# A minibinder against a CRM domain-containing protein

The target is a CRM domain-containing protein from Thermoprotei.

Target sequence: MSKKLKELKKYCQQRKPDVRIGKAGISEGILKEIDRRLEEQGIVKVKILKAAFNVEKKDRFQIAKEVAEKLGAVLVEVRGKTFTVYREKRARRKNLKPVRE

Starting binder: SPEQRRELNRLKRELARDMERLAREFIERLRREGPSREILRAARRAIEARLEYKLNLIEELGLPASPHDYIEMIAAAQNAISAVEEEAERLAQ

Modelled complex:
Amino acid sequence: MSKKLKELKKYCQQRKPDVRIGKAGISEGILKEIDRRLEEQGIVKVKILKAAFNVEKKDRFQIAKEVAEKLGAVLVEVRGKTFTVYREKRARRKNLKPVRE
Amino acid sequence: SPEQRRELNRLKRELARDMERLAREFIERLRREGPSREILRAARRAIEARLEYKLNLIEELGLPASPHDYIEMIAAAQNAISAVEEEAERLAQ
Repeated sequence: MSKKLKELKKYCQQRKPDVRIGKAGISEGILKEIDRRLEEQGIVKVKILKAAFNVEKKDRFQIAKEVAEKLGAVLVEVRGKTFTVYREKRARRKNLKPVRE
Repeated sequence: SPEQRRELNRLKRELARDMERLAREFIERLRREGPSREILRAARRAIEARLEYKLNLIEELGLPASPHDYIEMIAAAQNAISAVEEEAERLAQ
């Protein structure tokens, strides 16, 4: 593995899970939490707890794809019982209107 | 520059096509030979080598890749690996 590829993997490396999906499954609440974190930091690592598999009756790939699709995010990686999603922060952040005062 | 941006976008599209092709090839191999850790390791090696080649080329050409560009290219490779893994798990059921 080249030094450059290692550096790029570190930039996108697995972080400790930011969010956990549990017995409520892919709920509106968890989707709102992931959405908020995507706007804050652009990349979110999600842990799928055992209870979520039981409730959703879906495998890890199905859960990851559904979350990414519902949030308009790029599915970056599915690894074990975690997955990582990415979404570019709103392009309009640099175009925020100045405070009127 | 606009020319450098166009070349970068061309290389990104080429990488995406390569990743889709590699995923298909290894999925077909899994279907033919059955799921195996050896096929999964070979798929990962091939996909990562192709990503590394393209990233090195982008650097050598001095193209202006942003963090967003790198994430998209890495995601293309990881999604290809995941597609092969998903098929292997389906076949093992």

Every structure and binding outcome here comes from computation, not from experiment.

## The target's N-terminus and the ends of binder helix 3

Round 1 makes E52->S in binder helix 2, where the glutamate rests against target M1 and L5. Predicted affinity falls sharply, and the variant cannot be placed reliably on the target. Serine may be too short to preserve that packing.

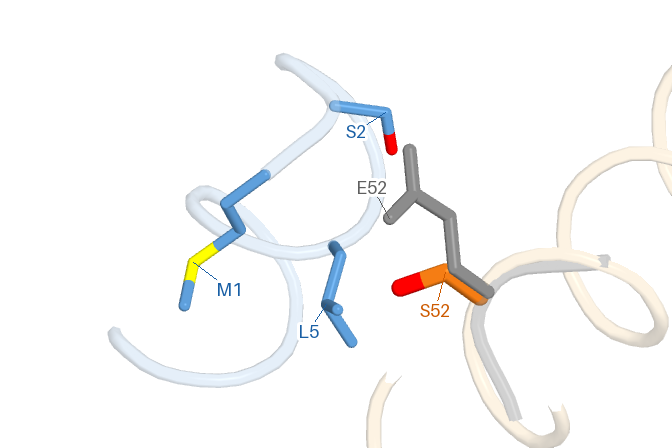
E52->S overlaid on the earlier pose near target M1, S2 and L5, with the old side chain gray, the new one orange and target residues blue. Dashes in these pictures mark polar contacts in a single prediction; the discussion ignores those that don't recur across predictions.

Round 2 tries E59->Y, replacing a helix 2 glutamate that only grazes target K4. The variant scores far below the starting design. No dependable complex emerges, and so slight a contact does not explain the loss, though attraction between the acid and the lysine may matter.

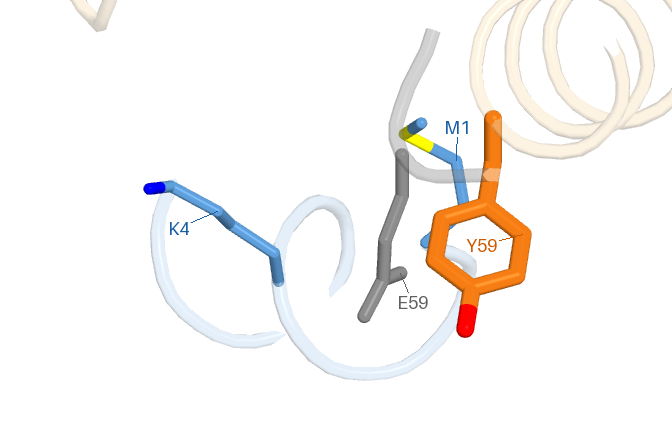
E59->Y beside target M1 and K4.

Round 3 moves to helix 3 with E89->Y. This glutamate forms a salt bridge with target R60 and lies against target F61. The predicted effect is strongly negative, leaving the binding mode uncertain. Tyrosine could in principle pack against a phenylalanine, but it has no charge to offer the arginine, which is a likely cost.

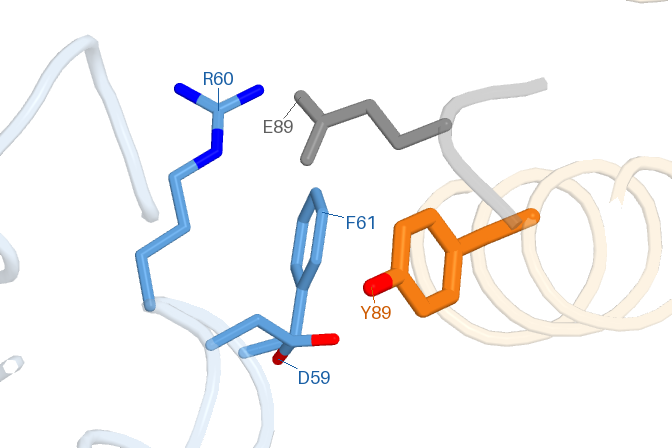
E89->Y near target D59, R60 and F61.

Round 4 combines R45->S and E52->D in helix 2. Binder R45 has no lasting contact with the target, while E52 touches target M1 and L5. Predicted binding is greatly reduced, with no trustworthy arrangement to inspect. Shortening residue 52 may hurt as it does in round 1, but the two mutations cannot be separated.

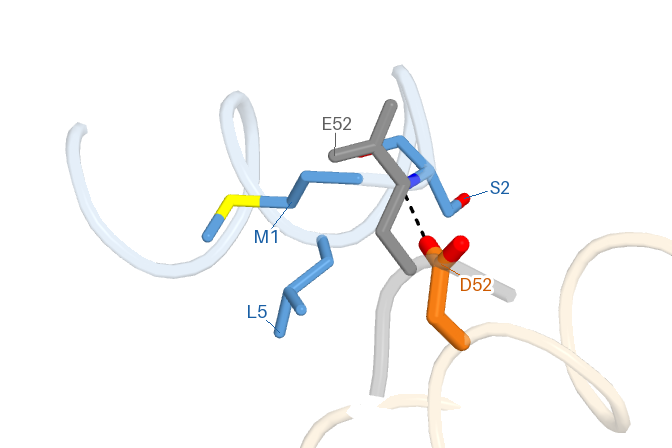
E52->D beside target M1, S2 and L5.

Round 5, still on the starting design, pairs E52->S with P67->E. Binder E52 leans on target M1 and L5, and P67, early in helix 3, has no consistent partner. The pair is expected to enhance affinity, and both mutations enter the best design so far.

Binder S52 makes no steady contact, E67 just brushes target L8 and Y86, and binder H68 loses its hydrogen bond to Y86, so the contacts do not explain the gain. Since E52->S alone is unfavorable, P67->E makes the difference in this background, perhaps by changing how helix 3 begins or by adding negative charge near a lysine-rich target helix.

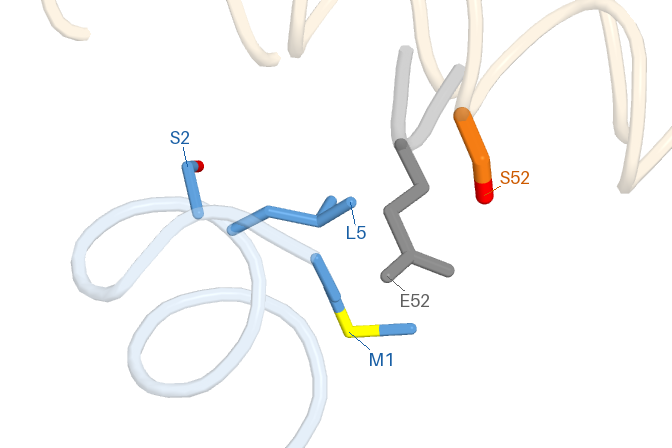
E52->S with target M1, S2 and L5.

## The target's F61 patch and binder position 55

Round 6 tests E89->N, again replacing the glutamate that meets target R60 and F61. The variant scores far below the best design so far and has no reliable placement. An aromatic residue and a small amide both fare badly here, which suggests that the charge, and possibly the reach, of glutamate matters.

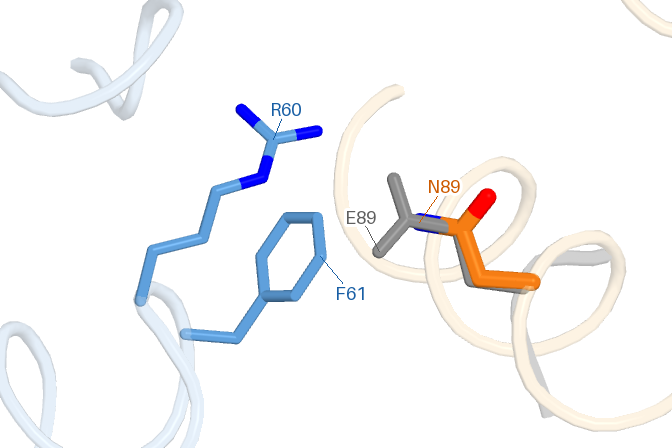
E89->N overlaid on the earlier pose, with target R60 and F61.

In round 7, S82->R replaces a small helix 3 residue that sits against target F61. Predicted affinity drops steeply. The modelled complex is too uncertain to read, but arginine may crowd this spot and bring positive charge too near target K65.

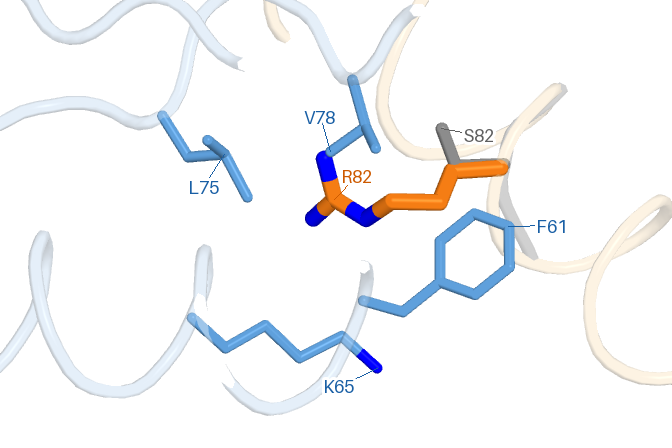
S82->R overlaid on the earlier pose, among target F61, K65, L75 and V78.

Round 8 makes L55->D in helix 2, where the leucine touches target L5. Predicted affinity rises greatly, and the mutation is carried forward.

Binder D55 still meets target L5, adds contact with M1 and S2, and hydrogen-bonds to both the backbone and the side chain of S2. Binder E59 gives up its own hydrogen bond to that serine. Elsewhere, binder E67 gains a salt bridge with target K4, binder H68 recovers its bond to target Y86, and binder Y70 reaches target L5. The aspartate probably caps the start of the target's first helix, where free backbone NH groups welcome a carboxylate. Leucine cannot accept such bonds.

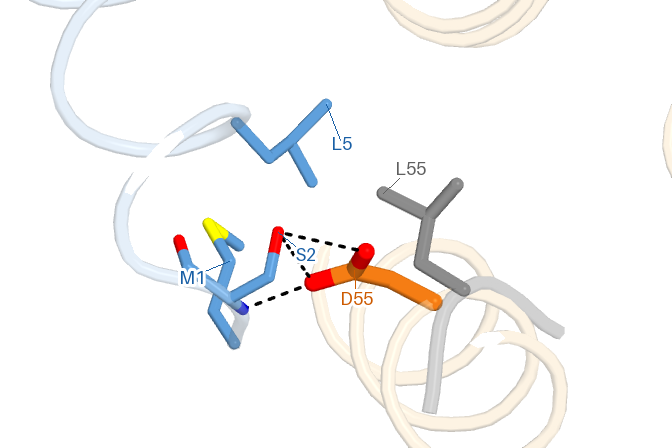
L55->D beside target M1, S2 and L5.

Round 9 tries E86->D in helix 3. The glutamate lies on target F61 and pairs with target K65, though it is also near the like charge of target D59. The mutation is expected to reduce affinity substantially.

Binder D86 keeps contact with F61 but pairs with target R60 instead of K65. Along the helix, binder E67 and S82 gain hydrogen bonds, while H68 loses its bond to target Y86, I71 leaves target I43, and S82 leaves target F61. Removing a single methylene group seems to shift how the whole helix sits.

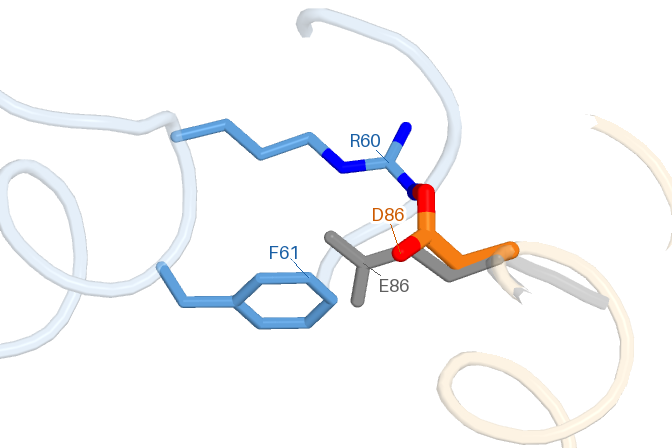
E86->D with target R60 and F61, the earlier binder overlaid on the new pose.

Round 10 makes E86->L, changing the same partner of target F61 and K65. Predicted binding is reduced. Leucine still touches F61 but cannot form the salt bridge, and binder I71 and E89 lose their packing against target I43 and F61, respectively. Hydrophobic contact alone apparently does not replace the ion pair.

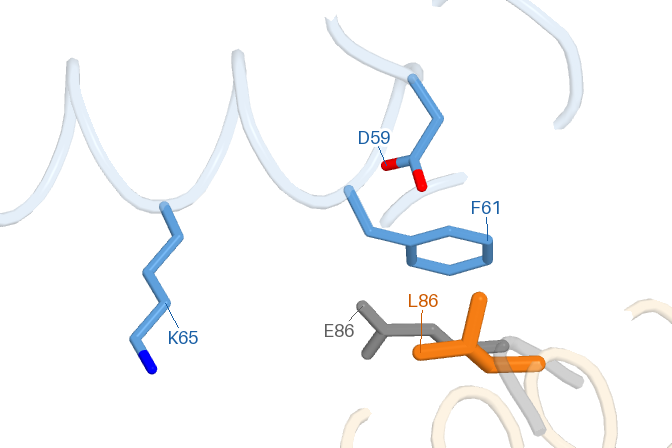
E86->L near target D59, F61 and K65.

Round 11 joins D55->F to I71->S. Binder D55 touches target M1 and L5 and bonds to S2, while I71 in helix 3 nestles among target L8, I43 and Y86. The predicted effect is severely negative, and no convincing complex forms. Losing either the hydrogen bonds or the hydrophobic packing could be responsible, and this variant cannot tell us which.

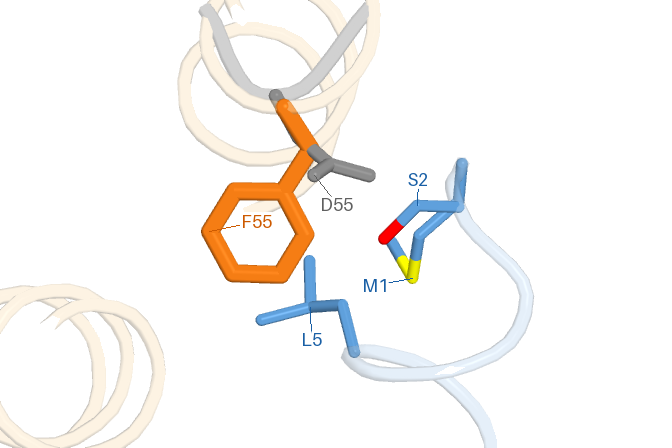
D55->F overlaid on the earlier pose, with target M1, S2 and L5.

## The middle of helix 3 and the periphery

Round 12 makes I74->Y in helix 3, where the isoleucine contacts target L5, L8 and K9. Predicted binding is improved, and this variant becomes the best design so far.

Tyrosine retains those partners, extends to target C12, V76 and E77, and hydrogen-bonds to target Q13 and E77. Binder S52 also gains a bond to the backbone of target M1, although binder E67 loses its salt bridge with target K4 and its packing against K4 and L8. The ring likely fills space between the target's helix and strand, with its hydroxyl finding polar partners at the far end.

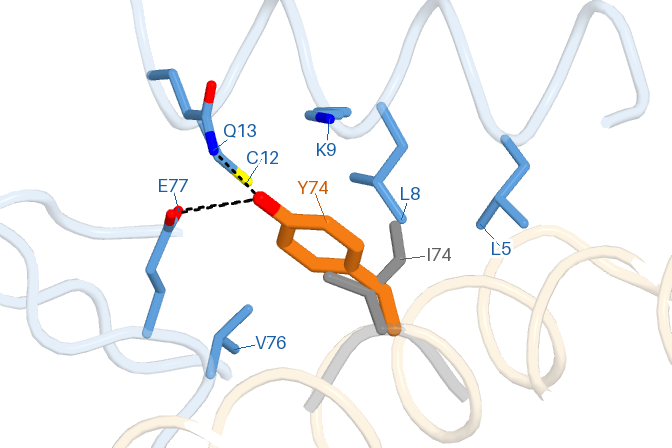
I74->Y among target L5, L8, K9, C12, Q13, V76 and E77.

Round 13 tests E85->L, at a helix 3 glutamate that pairs with target R60 and touches target F61. Predicted binding is essentially unchanged, and E85 stays. Leucine keeps the F61 contact without the salt bridge. Binder H68 gains contact with target E88, while binder E48 and S52 lose their polar links to target K9 and M1. The charge at position 85 may be dispensable because binder E89 also pairs with R60.

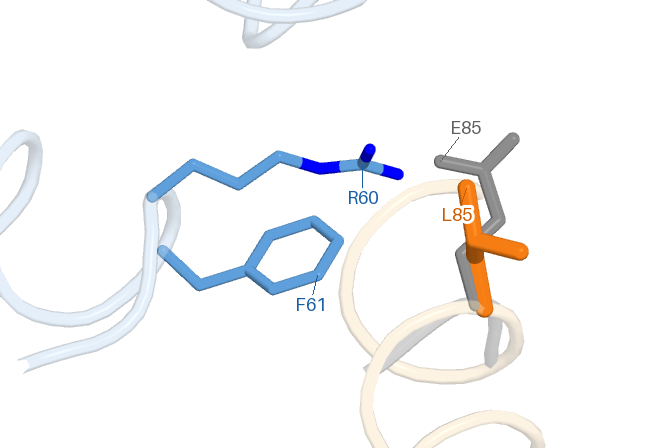
E85->L beside target R60 and F61.

In round 14, Y70->L replaces a helix 3 ring lying against target K4 and L5. The variant scores about level with the best design so far and is not kept. Leucine touches only K4, which suggests that the ring's contact with L5 adds little.

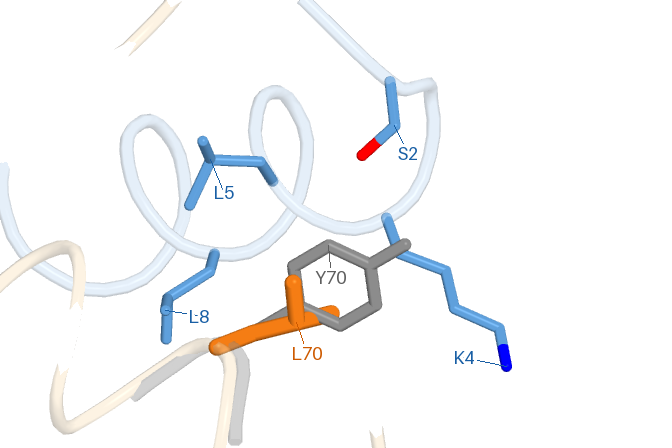
Y70->L near target S2, K4, L5 and L8.

Round 15 makes N9->D in binder helix 1, at a residue with no persistent target contact. The predicted effect is neutral, so the asparagine remains. Aspartate finds no partner either, as one would expect away from the interface.

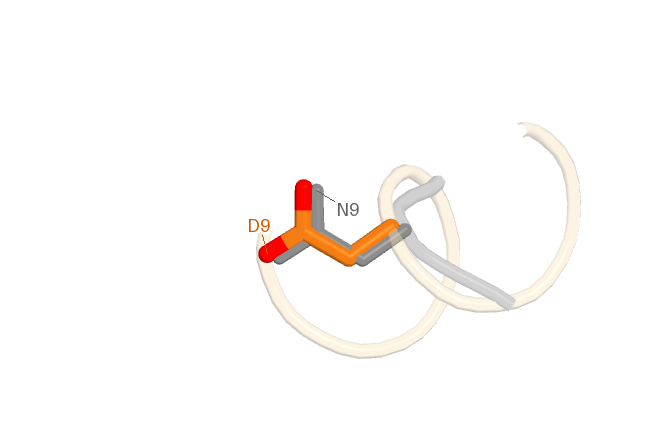
N9->D, with no target residue near enough to draw.

Round 16 tries E86->V, once more at the glutamate that meets target F61 and K65. Predicted affinity falls. Valine touches F61, but binder E85 and E89 no longer do, and binder N56 loses a hydrogen bond to the backbone of target M1. Together, the aspartate, leucine and valine variants suggest that position 86 needs both a negative charge and the length to reach target K65.

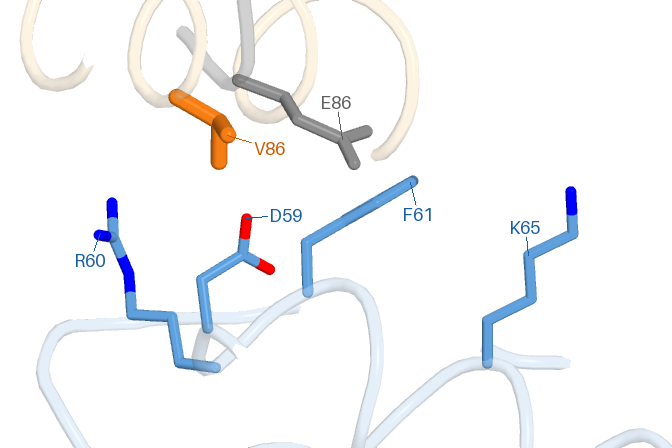
E86->V among target D59, R60, F61 and K65.

Round 17 makes E48->W in helix 2, where the glutamate forms a salt bridge with target K9. Expected affinity hardly moves, and the mutation is not adopted. Tryptophan lies against target M1 and K9, while binder S52 loses its bond to the M1 backbone. The added packing may roughly offset the lost polar interactions.

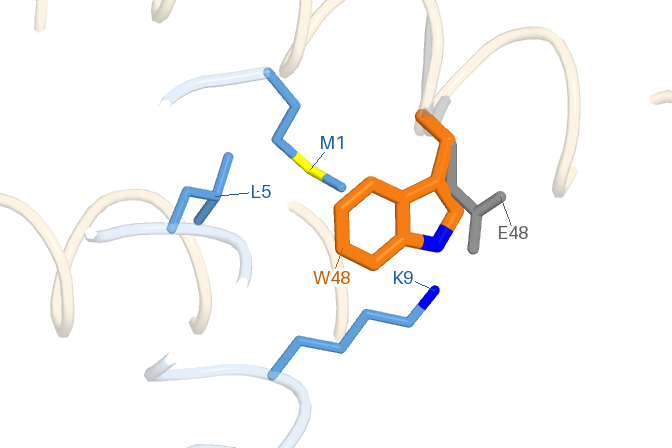
E48->W beside target M1, L5 and K9.

## The whole interface

The best design overall is that of round 12, carrying E52->S, L55->D, P67->E and I74->Y. Its predicted binding is far better than that of the start, and its interface is modelled with confidence.

Final binder: SPEQRRELNRLKRELARDMERLAREFIERLRREGPSREILRAARRAIEARLSYKDNLIEELGLPASEHDYIEMYAAAQNAISAVEEEAERLAQ

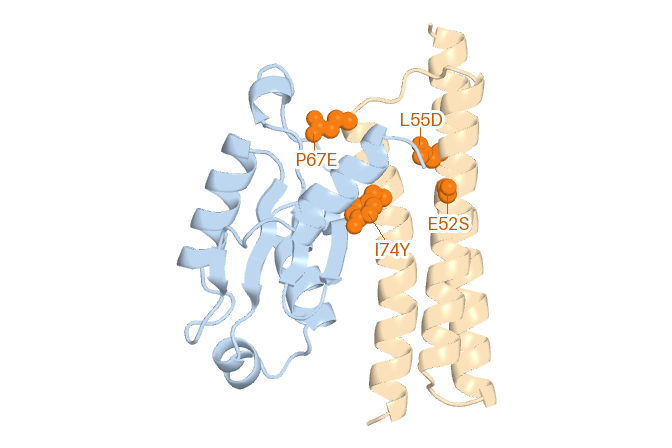
The final complex, with the target pale blue, the binder pale orange and side chains that differ from the start as orange spheres.

At the target's N-terminus, the predictions favor a short hydrogen-bond acceptor, aspartate, at binder position 55 facing target S2. In the middle they favor tyrosine at 74, which combines broad packing with bonds to target Q13 and E77. Nearby, binder I71 supplies hydrophobic contact, although its contribution is never tested alone. Serine at 52 is favored only in the company of glutamate at 67.

Around target F61, the predictions favor glutamates at binder positions 86 and 89, paired with target K65 and R60, and serine over arginine at 82. Binder positions 9, 48, 70 and 85 tolerate the substitutions tried. The changes to avoid, by these predictions, are shortening or neutralizing E86, neutralizing E89, placing tyrosine at 59, and giving up D55 and I71 together.